The target is a PepSY domain-containing protein from Alphaproteobacteria, and the sequence shown may be a single domain of it. The binding site spans part of a helix, the loop that follows it, and neighbouring strands and turns. The binder is a nanobody, which reaches the site with three loops, CDR1, CDR2 and CDR3.

Target sequence: MKTPLIIATLIATFAPAAAFATDDCPSVPRDQWLSVAAITAKAEKLGYKVRKVEVDDGCLEAYATDKAGKRVEIYFHPGTGNVVKVKADD

Starting nanobody: QVQLQESGGGLVQPGGSLRLSCAASGSIGVALIAGWYRQTPGNQRELVATISLPGDTNYADSLKGRFTISRENAENTVYLQMNSLKPEDTAIYYCKYEIEGAYTPVQTYWGQGTQVTVSS

Predicted complex (target, then binder):
């Protein structure tokens, strides 16, 4: 017997590896990416002081300082320029 | 779905203090601006204070120095510290978030409001 309910096993293989379960940036063709200068300008318009911008896992990541003087990492979607997340720069 | 919950309101004597909290929950993007507004019966909501994602603050001129807005990004929470309260501060206080998703434009969310009453 053993129950076709073990069929749940074949379903389980996809769930935890849902490739897009995080708030990471999806793959965007590089010809659609905004420039580092554009991202720097966006972060500065938001009120951050930007030190550098790098590529990280398909995002444009700004290393910046907030209004309180705290160092942060700002993740931007490279195609839209929208903020994906902000985390402390430890 | 974003849900906002205010807390910390209540009855206080003139000269007293209250601290309002507004927590955002649910599946949310990034709050570019959060703020507090207040409303008395028969009037429009008026600005109390806003705070941007990097921490830039703006206050209604008449309230500057008595009220302090702050935010805790890790908890998606915004606070309003209200000191030296006066009877004219009596109102329903609403929090407001302006939230941007990775693929969605900025959307506005309001809390349900919390009553602040200042009376002798």
């Amino acid at each position: 017997m053993k129950t076709p309910l073990i069929i749940a096993t074949l379903i389980a293989t996809f769930a935890p590896a849902a490739a897009f379960a995080t708030d990471d940036c999806p793959s965007v063709p590089r010809d659609q990416w905004l420039s580092v200068a554009a991202i720097t300008a966006k972060a500065e318009k938001l009120g951050y002081k930007v030190r550098k911008v790098e590529v990280d896992d398909g995002c444009l990541e700004a290393y910046a300082t907030d209004k309180a003087g705290k160092r942060v990492e700002i993740y931007f979607h490279p195609g839209t320029g929208n903020v994906v997340k902000v985390k402390a720069d430890d | 779905q974003v849900q906002l919950q205010e807390s910390g309101g209540g009855l206080v004597q003139p000269g007293g203090s209250l601290r309002l909290s507004c927590a955002a929950s649910g599946s949310i993007g990034v709050a570019l601006i959060a703020g507090w507004y207040r409303q008395t019966p028969g009037n429009q909501r008026e600005l109390v204070a806003t705070i941007s994602l990097p921490g830039d603050t703006n206050y209604a001129d008449s309230l500057k120095g008595r009220f302090t807005i702050s935010r805790e990004n890790a908890e998606n929470t915004v606070y309003l510290q209200m000191n030296s309260l006066k009877p004219e501060d009596t109102a329903i206080y609403y929090c407001k978030y302006e939230i941007e998703g990775a693929y969605t434009p900025v959307q506005t969310y309001w809390g349900q409001g919390t009553q602040v009453t200042v009376s002798s």

Residues are numbered sequentially along each chain, without an antibody numbering scheme. All structures and changes in binding described here come from computation, and none has been checked by experiment. Each variant is made from, and compared with, the best design so far, called the working design. Substitutions are always in the binder.

## Gly55Trp

Gly55 in CDR2 only grazes the target's Lys67. What happens when Gly55Trp puts a large aromatic ring there?

Predicted affinity decreases sharply, and the variant has no reliable binding pose. The loop may lack room for tryptophan, or may need a backbone shape that glycine adopts more easily.

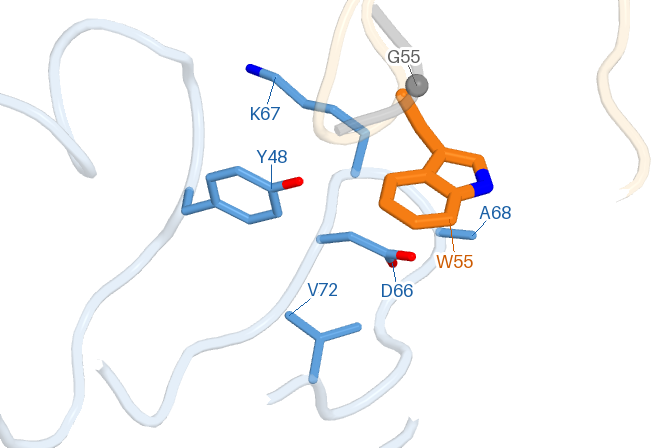
Gly55Trp is laid onto the earlier pose near the target's Asp66 and Lys67, with the old side chain in gray, the new one in orange and target residues in blue. In every panel, a dashed line is a polar contact in that particular model; the text counts only contacts that most of the models share.

## Ala102Arg

In CDR3, Ala102 hydrogen-bonds through its backbone to the target's Thr80 and Asn82. How does Ala102Arg fare?

It is expected to be a weaker binder, and its placement on the target is uncertain. Backbone bonds need a close approach, which a long, charged side chain may hinder.

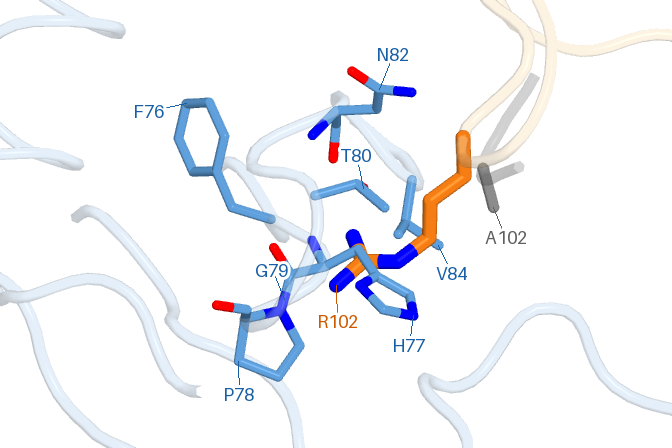
Ala102Arg is overlaid on the earlier pose beside the target's His77, Thr80 and Asn82.

## Pro54Arg

Pro54 in CDR2 rests against the target's Leu46, Gly47, Tyr48 and Asp66, and shares a backbone hydrogen bond with Lys67. What does Pro54Arg do?

Predicted affinity is much lower, and no dependable pose emerges. Arginine is probably too large for this enclosed spot, and it brings positive charge close to Lys67.

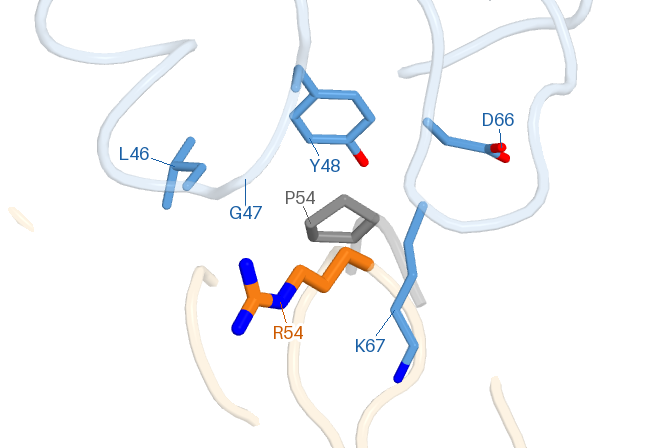
Pro54Arg is shown with the target's Leu46, Gly47, Tyr48, Asp66 and Lys67.

## Ser52Thr

Ser52 in CDR2 just brushes Leu46 on the target's helix. What follows when Ser52Thr adds a methyl group?

The modelled interface improves, and this variant becomes the working design. Thr52 has no consistent target contact, but the nanobody shifts. Its Val30 gains a backbone bond with the target's Val83, Asn73 meets Val86, and the Glu100 backbone bonds to Lys42. Meanwhile Pro54 lets go of Gly47, Asp66 and Lys67. The benefit seems indirect, perhaps through the shape of the loop.

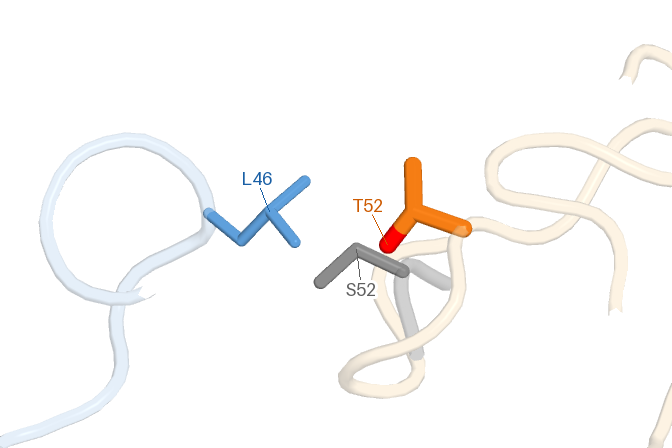
Ser52Thr is shown near the target's Leu46.

## Gly101Arg

The backbone of Gly101 in CDR3 hydrogen-bonds to the target's Asn82. How does Gly101Arg affect binding?

The substitution is predicted to be very harmful, leaving no trustworthy pose. Arginine's length, or its charge near the target's Lys42, could be responsible.

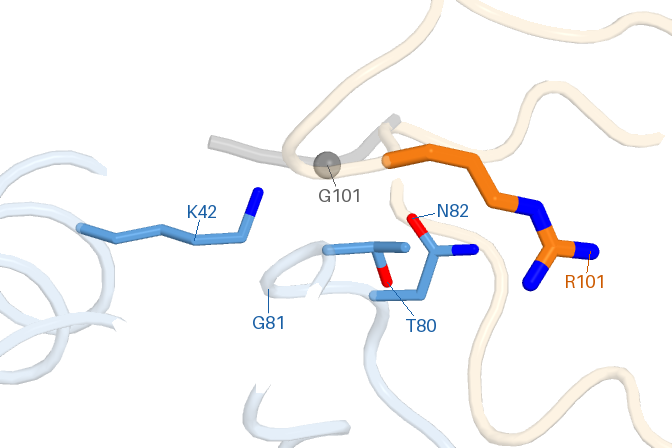
Gly101Arg is placed on the earlier pose near the target's Lys42, Thr80, Gly81 and Asn82.

## Pro54Gly and Asp56Gln

In the working design, Pro54 leans on the target's Tyr48, and Asp56, also in CDR2, forms a salt bridge with Lys67. What comes of combining Pro54Gly with Asp56Gln?

Predicted affinity increases greatly, and both substitutions are carried forward. Gly54 makes backbone-to-backbone bonds with Leu46 and Lys67, while Gln56 lies against Lys67 and hydrogen-bonds to it. The pose shifts again: Thr52 now touches Leu46 and bonds to its backbone, and Glu100 forms a salt bridge with Lys42. The contacts gained with Ser52Thr are lost.

Unlike proline, glycine has a backbone NH to donate, and its small size may let the loop settle closer. Neither substitution is tested alone, so the credit belongs to the pair.

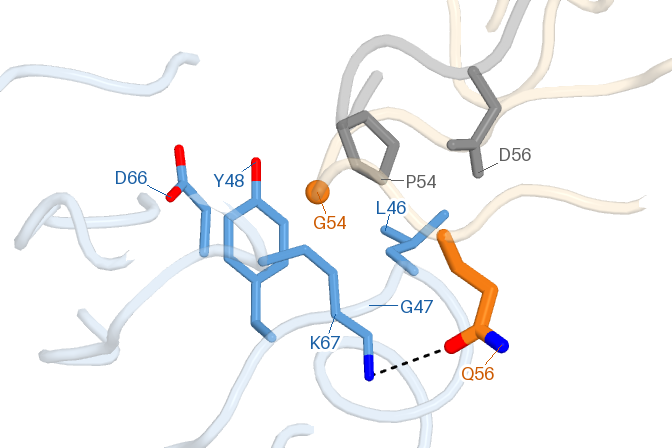
Pro54Gly and Asp56Gln are shown with the target's Leu46, Tyr48 and Lys67.

## Gln56Tyr

Gln56 both touches and hydrogen-bonds to the target's Lys67. What is the effect of Gln56Tyr?

It is predicted to be harmless but no real help, so Gln56 stays. Tyrosine still lies against Lys67, without the hydrogen bond. That bond may be dispensable, or the ring's contact with the lysine chain may make up for it.

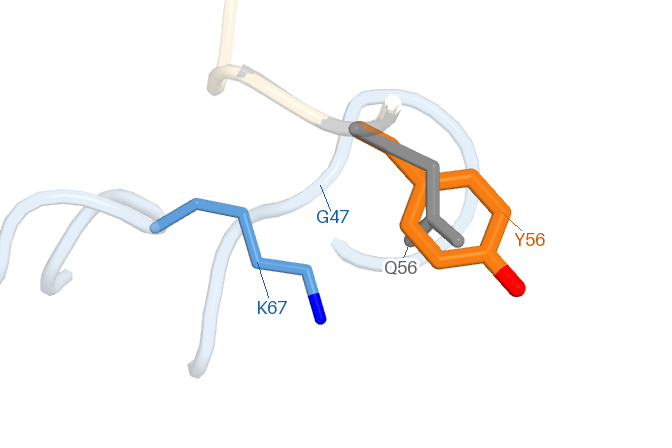
Gln56Tyr is shown beside the target's Gly47 and Lys67.

## Val30Thr

Val30 in CDR1 sits against the target's Val83. Val30Thr keeps the shape while exchanging a methyl for a hydroxyl. Does that matter?

The variant is expected to be a far weaker binder, with no convincing pose. Since the size hardly changes, the likely cost is a polar group pressed against a nonpolar surface.

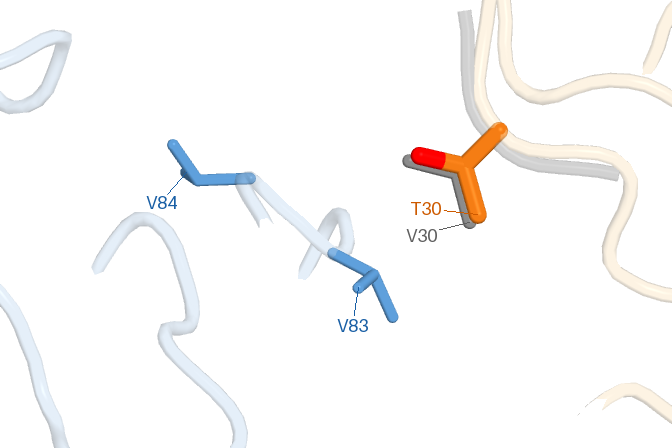
Val30Thr is superposed on the earlier pose by the target's Val83 and Val84.

## Leu32Phe

Leu32, also in CDR1, makes a hydrophobic contact with the target's Leu46. How does Leu32Phe compare?

Predicted affinity decreases steeply, and the pose can no longer be assigned with confidence. Phenylalanine is hydrophobic too, so its broad, rigid ring probably fits the space poorly.

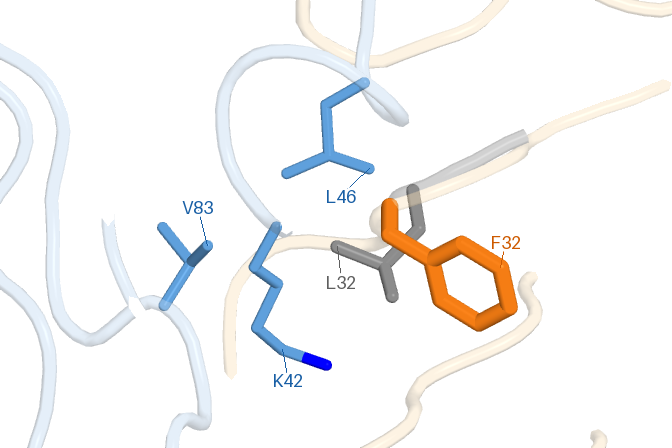
Leu32Phe is shown among the target's Lys42, Leu46 and Val83.

## Val30Leu and Leu32Ile

Val30 and Leu32 cover the target's Val83 and Leu46, respectively. What happens with Val30Leu and Leu32Ile, which keep both aliphatic?

The modelled interface deteriorates. Leu30 still meets Val83, but Ile32 hardly reaches Leu46, and Gln56 loses its bond to Lys67. The looser fit at position 32 is a plausible cause, though either substitution could contribute.

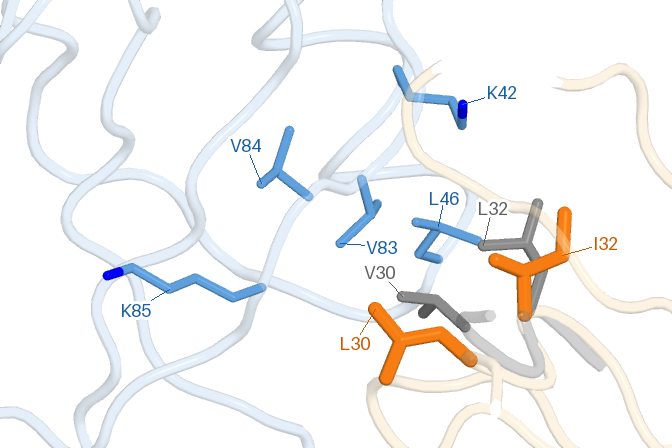
Val30Leu and Leu32Ile are shown facing the target's Leu46 and Val83.

## Ala102Asn and Thr104His

Ala102 and Thr104 in CDR3 each bond to the target's Asn82 through the backbone. What do Ala102Asn and Thr104His do together?

The pair is predicted to be very harmful, and no reliable pose remains. The larger side chains may disturb the loop's fit around Asn82, but their effects cannot be separated.

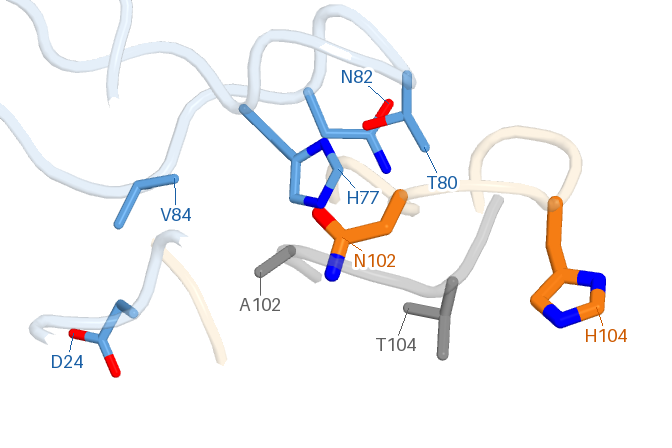
Ala102Asn and Thr104His are laid onto the earlier pose near the target's Asp24, His77, Thr80 and Asn82.

## Gly101Asn

Gly101 still offers its backbone to the target's Asn82. How does Gly101Asn turn out?

Predicted affinity is about the same, and the working design keeps glycine. Asn101 preserves the bond, and the Ala102 backbone gains one to the target's Thr80. Glycine is therefore not essential here. A compact, neutral side chain seems to be accommodated where arginine is not.

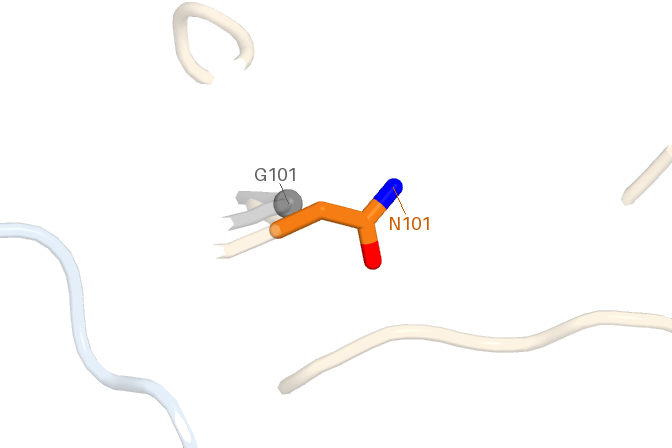
Gly101Asn is shown with no target residue close enough to be drawn.

## Leu32Asn and Thr52Glu

Leu32 and Thr52 both touch the target's Leu46, and Thr52 also bonds to its backbone. What results from Leu32Asn with Thr52Glu?

Predicted affinity is far lower. Asn32 stays against Leu46, but Glu52 finds no stable partner and the nanobody moves. Its Val30 and Leu53 gain contacts with Val83, and Leu53 with Leu46, while Gly54 and Gln56 lose contacts with Lys67 and the Glu100 salt bridge to Lys42 breaks. Surrounding a leucine with an amide and a charge is probably unfavorable, though the share of each is unknown.

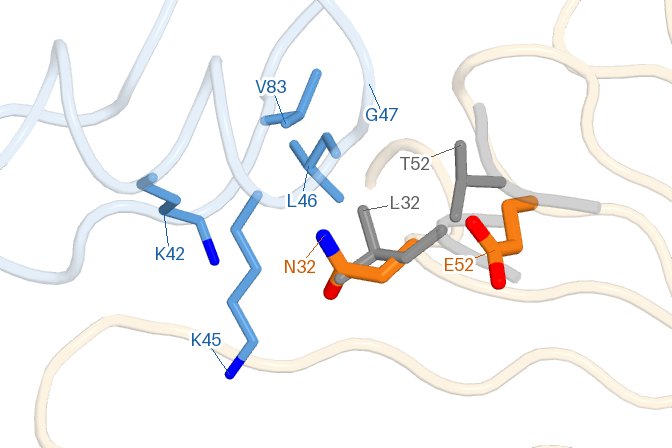
Leu32Asn and Thr52Glu are shown around the target's Lys42, Lys45, Leu46 and Val83.

## Thr52Ser

Thr52 meets the target's Leu46 with both a nonpolar contact and a hydrogen bond. With glycine now at position 54 and glutamine at 56, what does the reversal Thr52Ser do?

The modelled interface deteriorates severely. Ser52 only skims Leu46, the pose shifts, and Gln56 no longer bonds to Lys67. Threonine outperforms serine in both settings, which suggests that its methyl helps position the loop and, in this pose, the hydroxyl.

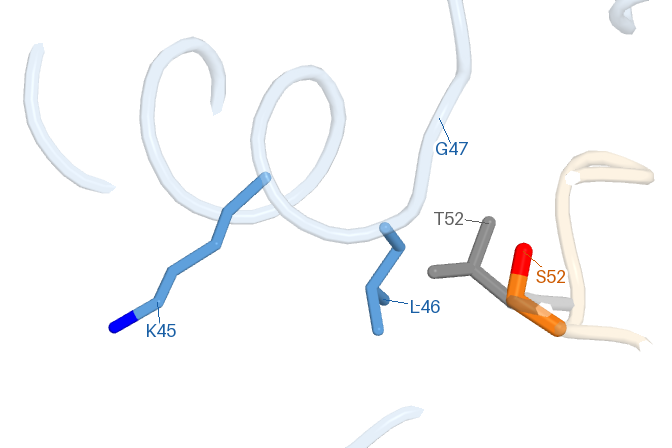
Thr52Ser is shown next to the target's Lys45, Leu46 and Gly47.

## Leu53Ile and Gly54Phe

Leu53 in CDR2 lies on the target's Tyr48 and bonds to it through the backbone, while Gly54 pairs with the backbones of Leu46 and Lys67. How do Leu53Ile and Gly54Phe fare?

This is expected to be a much weaker binder, and its pose is unresolved. Crowding by Phe54 would agree with the arginine result, but the altered branching at position 53 may also matter.

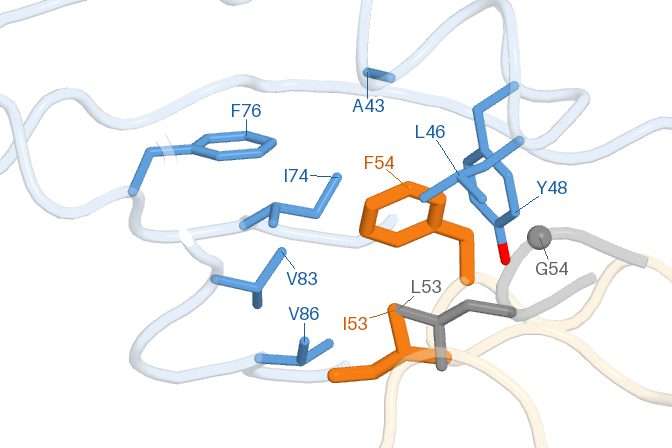
Leu53Ile and Gly54Phe are shown with the target's Leu46, Tyr48, Val83 and Val86.

## Gly101Leu and Tyr103Phe

Gly101 bonds to the target's Asn82, and Tyr103, also in CDR3, rests on Pro26 and His77. What is the effect of Gly101Leu with Tyr103Phe?

Predicted affinity decreases substantially. Both new residues keep those contacts, and the only loss is the distant bond from Gln56 to Lys67, which Gln56Tyr gives up at no apparent cost. The contacts do not explain this result.

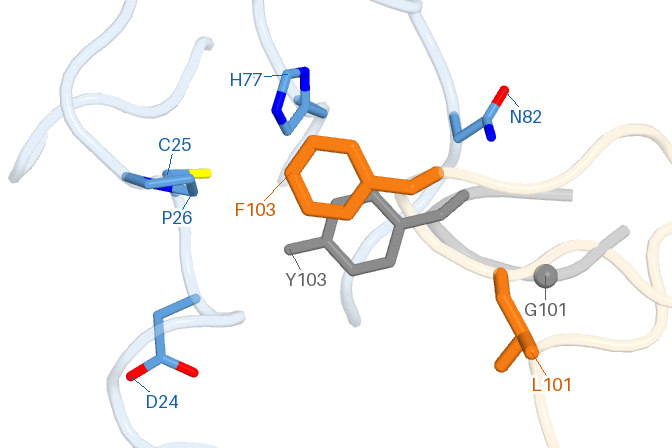
Gly101Leu and Tyr103Phe are shown near the target's Pro26, His77 and Asn82.

## Gly54Val and Thr104Ser

Gly54 bonds to the backbones of the target's Leu46 and Lys67, and the Thr104 backbone bonds to Asn82. What do Gly54Val and Thr104Ser bring?

Together they are predicted to be highly harmful, and no credible pose is found. Valine branches right beside the backbone and could obstruct the close approach of CDR2, although a cost from Ser104 cannot be excluded.

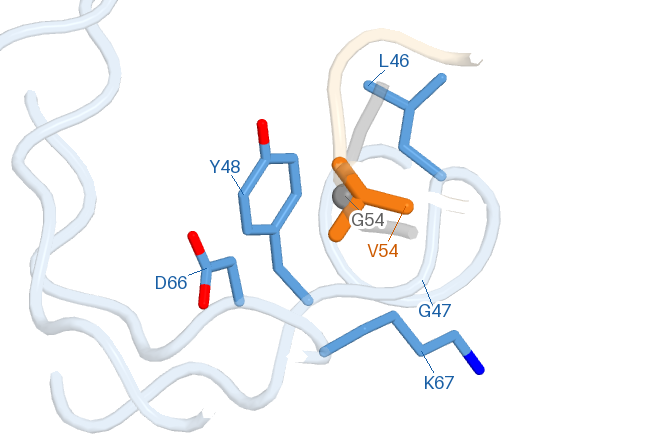
Gly54Val is shown with the target's Leu46, Gly47, Tyr48, Asp66 and Lys67.

## Gly54Ala and Ala102Thr

Gly54 reaches the target's Leu46 and Lys67, and Ala102 its Asn82, all by backbone bonds. What happens with Gly54Ala and Ala102Thr?

Predicted affinity is essentially unchanged, and neither substitution is kept. Ala54 gives up the Leu46 bond but retains the one to Lys67 and settles against Gly47 and Tyr48. Thr102 still bonds to Asn82, while Gln56 loses its bond to Lys67. Both positions appear to accept a small addition, though opposing effects could be cancelling.

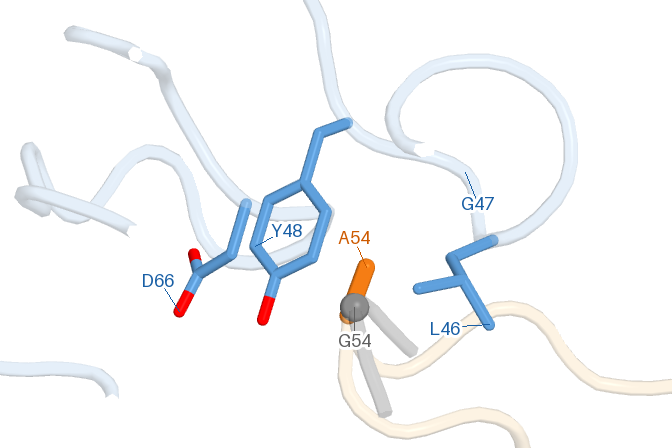
Gly54Ala is shown with the target's Leu46, Gly47, Tyr48 and Asp66.

## What this target wants

The best design overall carries Ser52Thr, Pro54Gly and Asp56Gln. Its predicted affinity is far higher than that of the start, and its interface is modelled with confidence.

Final nanobody: QVQLQESGGGLVQPGGSLRLSCAASGSIGVALIAGWYRQTPGNQRELVATITLGGQTNYADSLKGRFTISRENAENTVYLQMNSLKPEDTAIYYCKYEIEGAYTPVQTYWGQGTQVTVSS

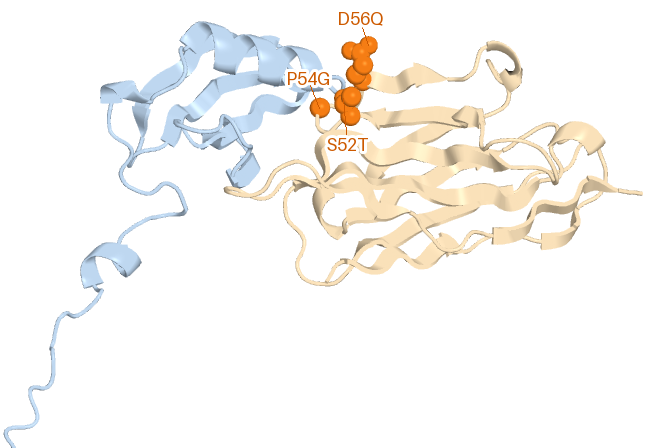
The final complex is shown with the target in pale blue, the binder in pale orange and the side chains that differ from the start as orange spheres.

The predictions favor closely fitted aliphatic side chains in CDR1, with Val30 on the target's Val83 and Leu32 on its Leu46. In CDR2, they favor threonine at 52 against Leu46, and glycine or perhaps alanine at 54, where the two backbones meet. Leu53 on Tyr48 and Gly55 are best retained. Position 56 is more forgiving, with glutamine or tyrosine lying along Lys67.

In CDR3, the backbone at positions 101, 102 and 104 holds the target's Asn82. Glycine or asparagine suits 101, and alanine or possibly threonine suits 102. Glu100 pairs with Lys42 and bonds to the Val83 backbone, while Tyr103 covers Pro26 and His77. Neither of these, nor Thr104, is varied alone, so their exact requirements remain open.

The predictions argue against a polar group at position 30, an aromatic ring at 32, serine at 52, bulk at 54 or 55, and arginine at 101 or 102. Much of this interface appears to depend on side chains compact enough to let the binder's backbone reach the target.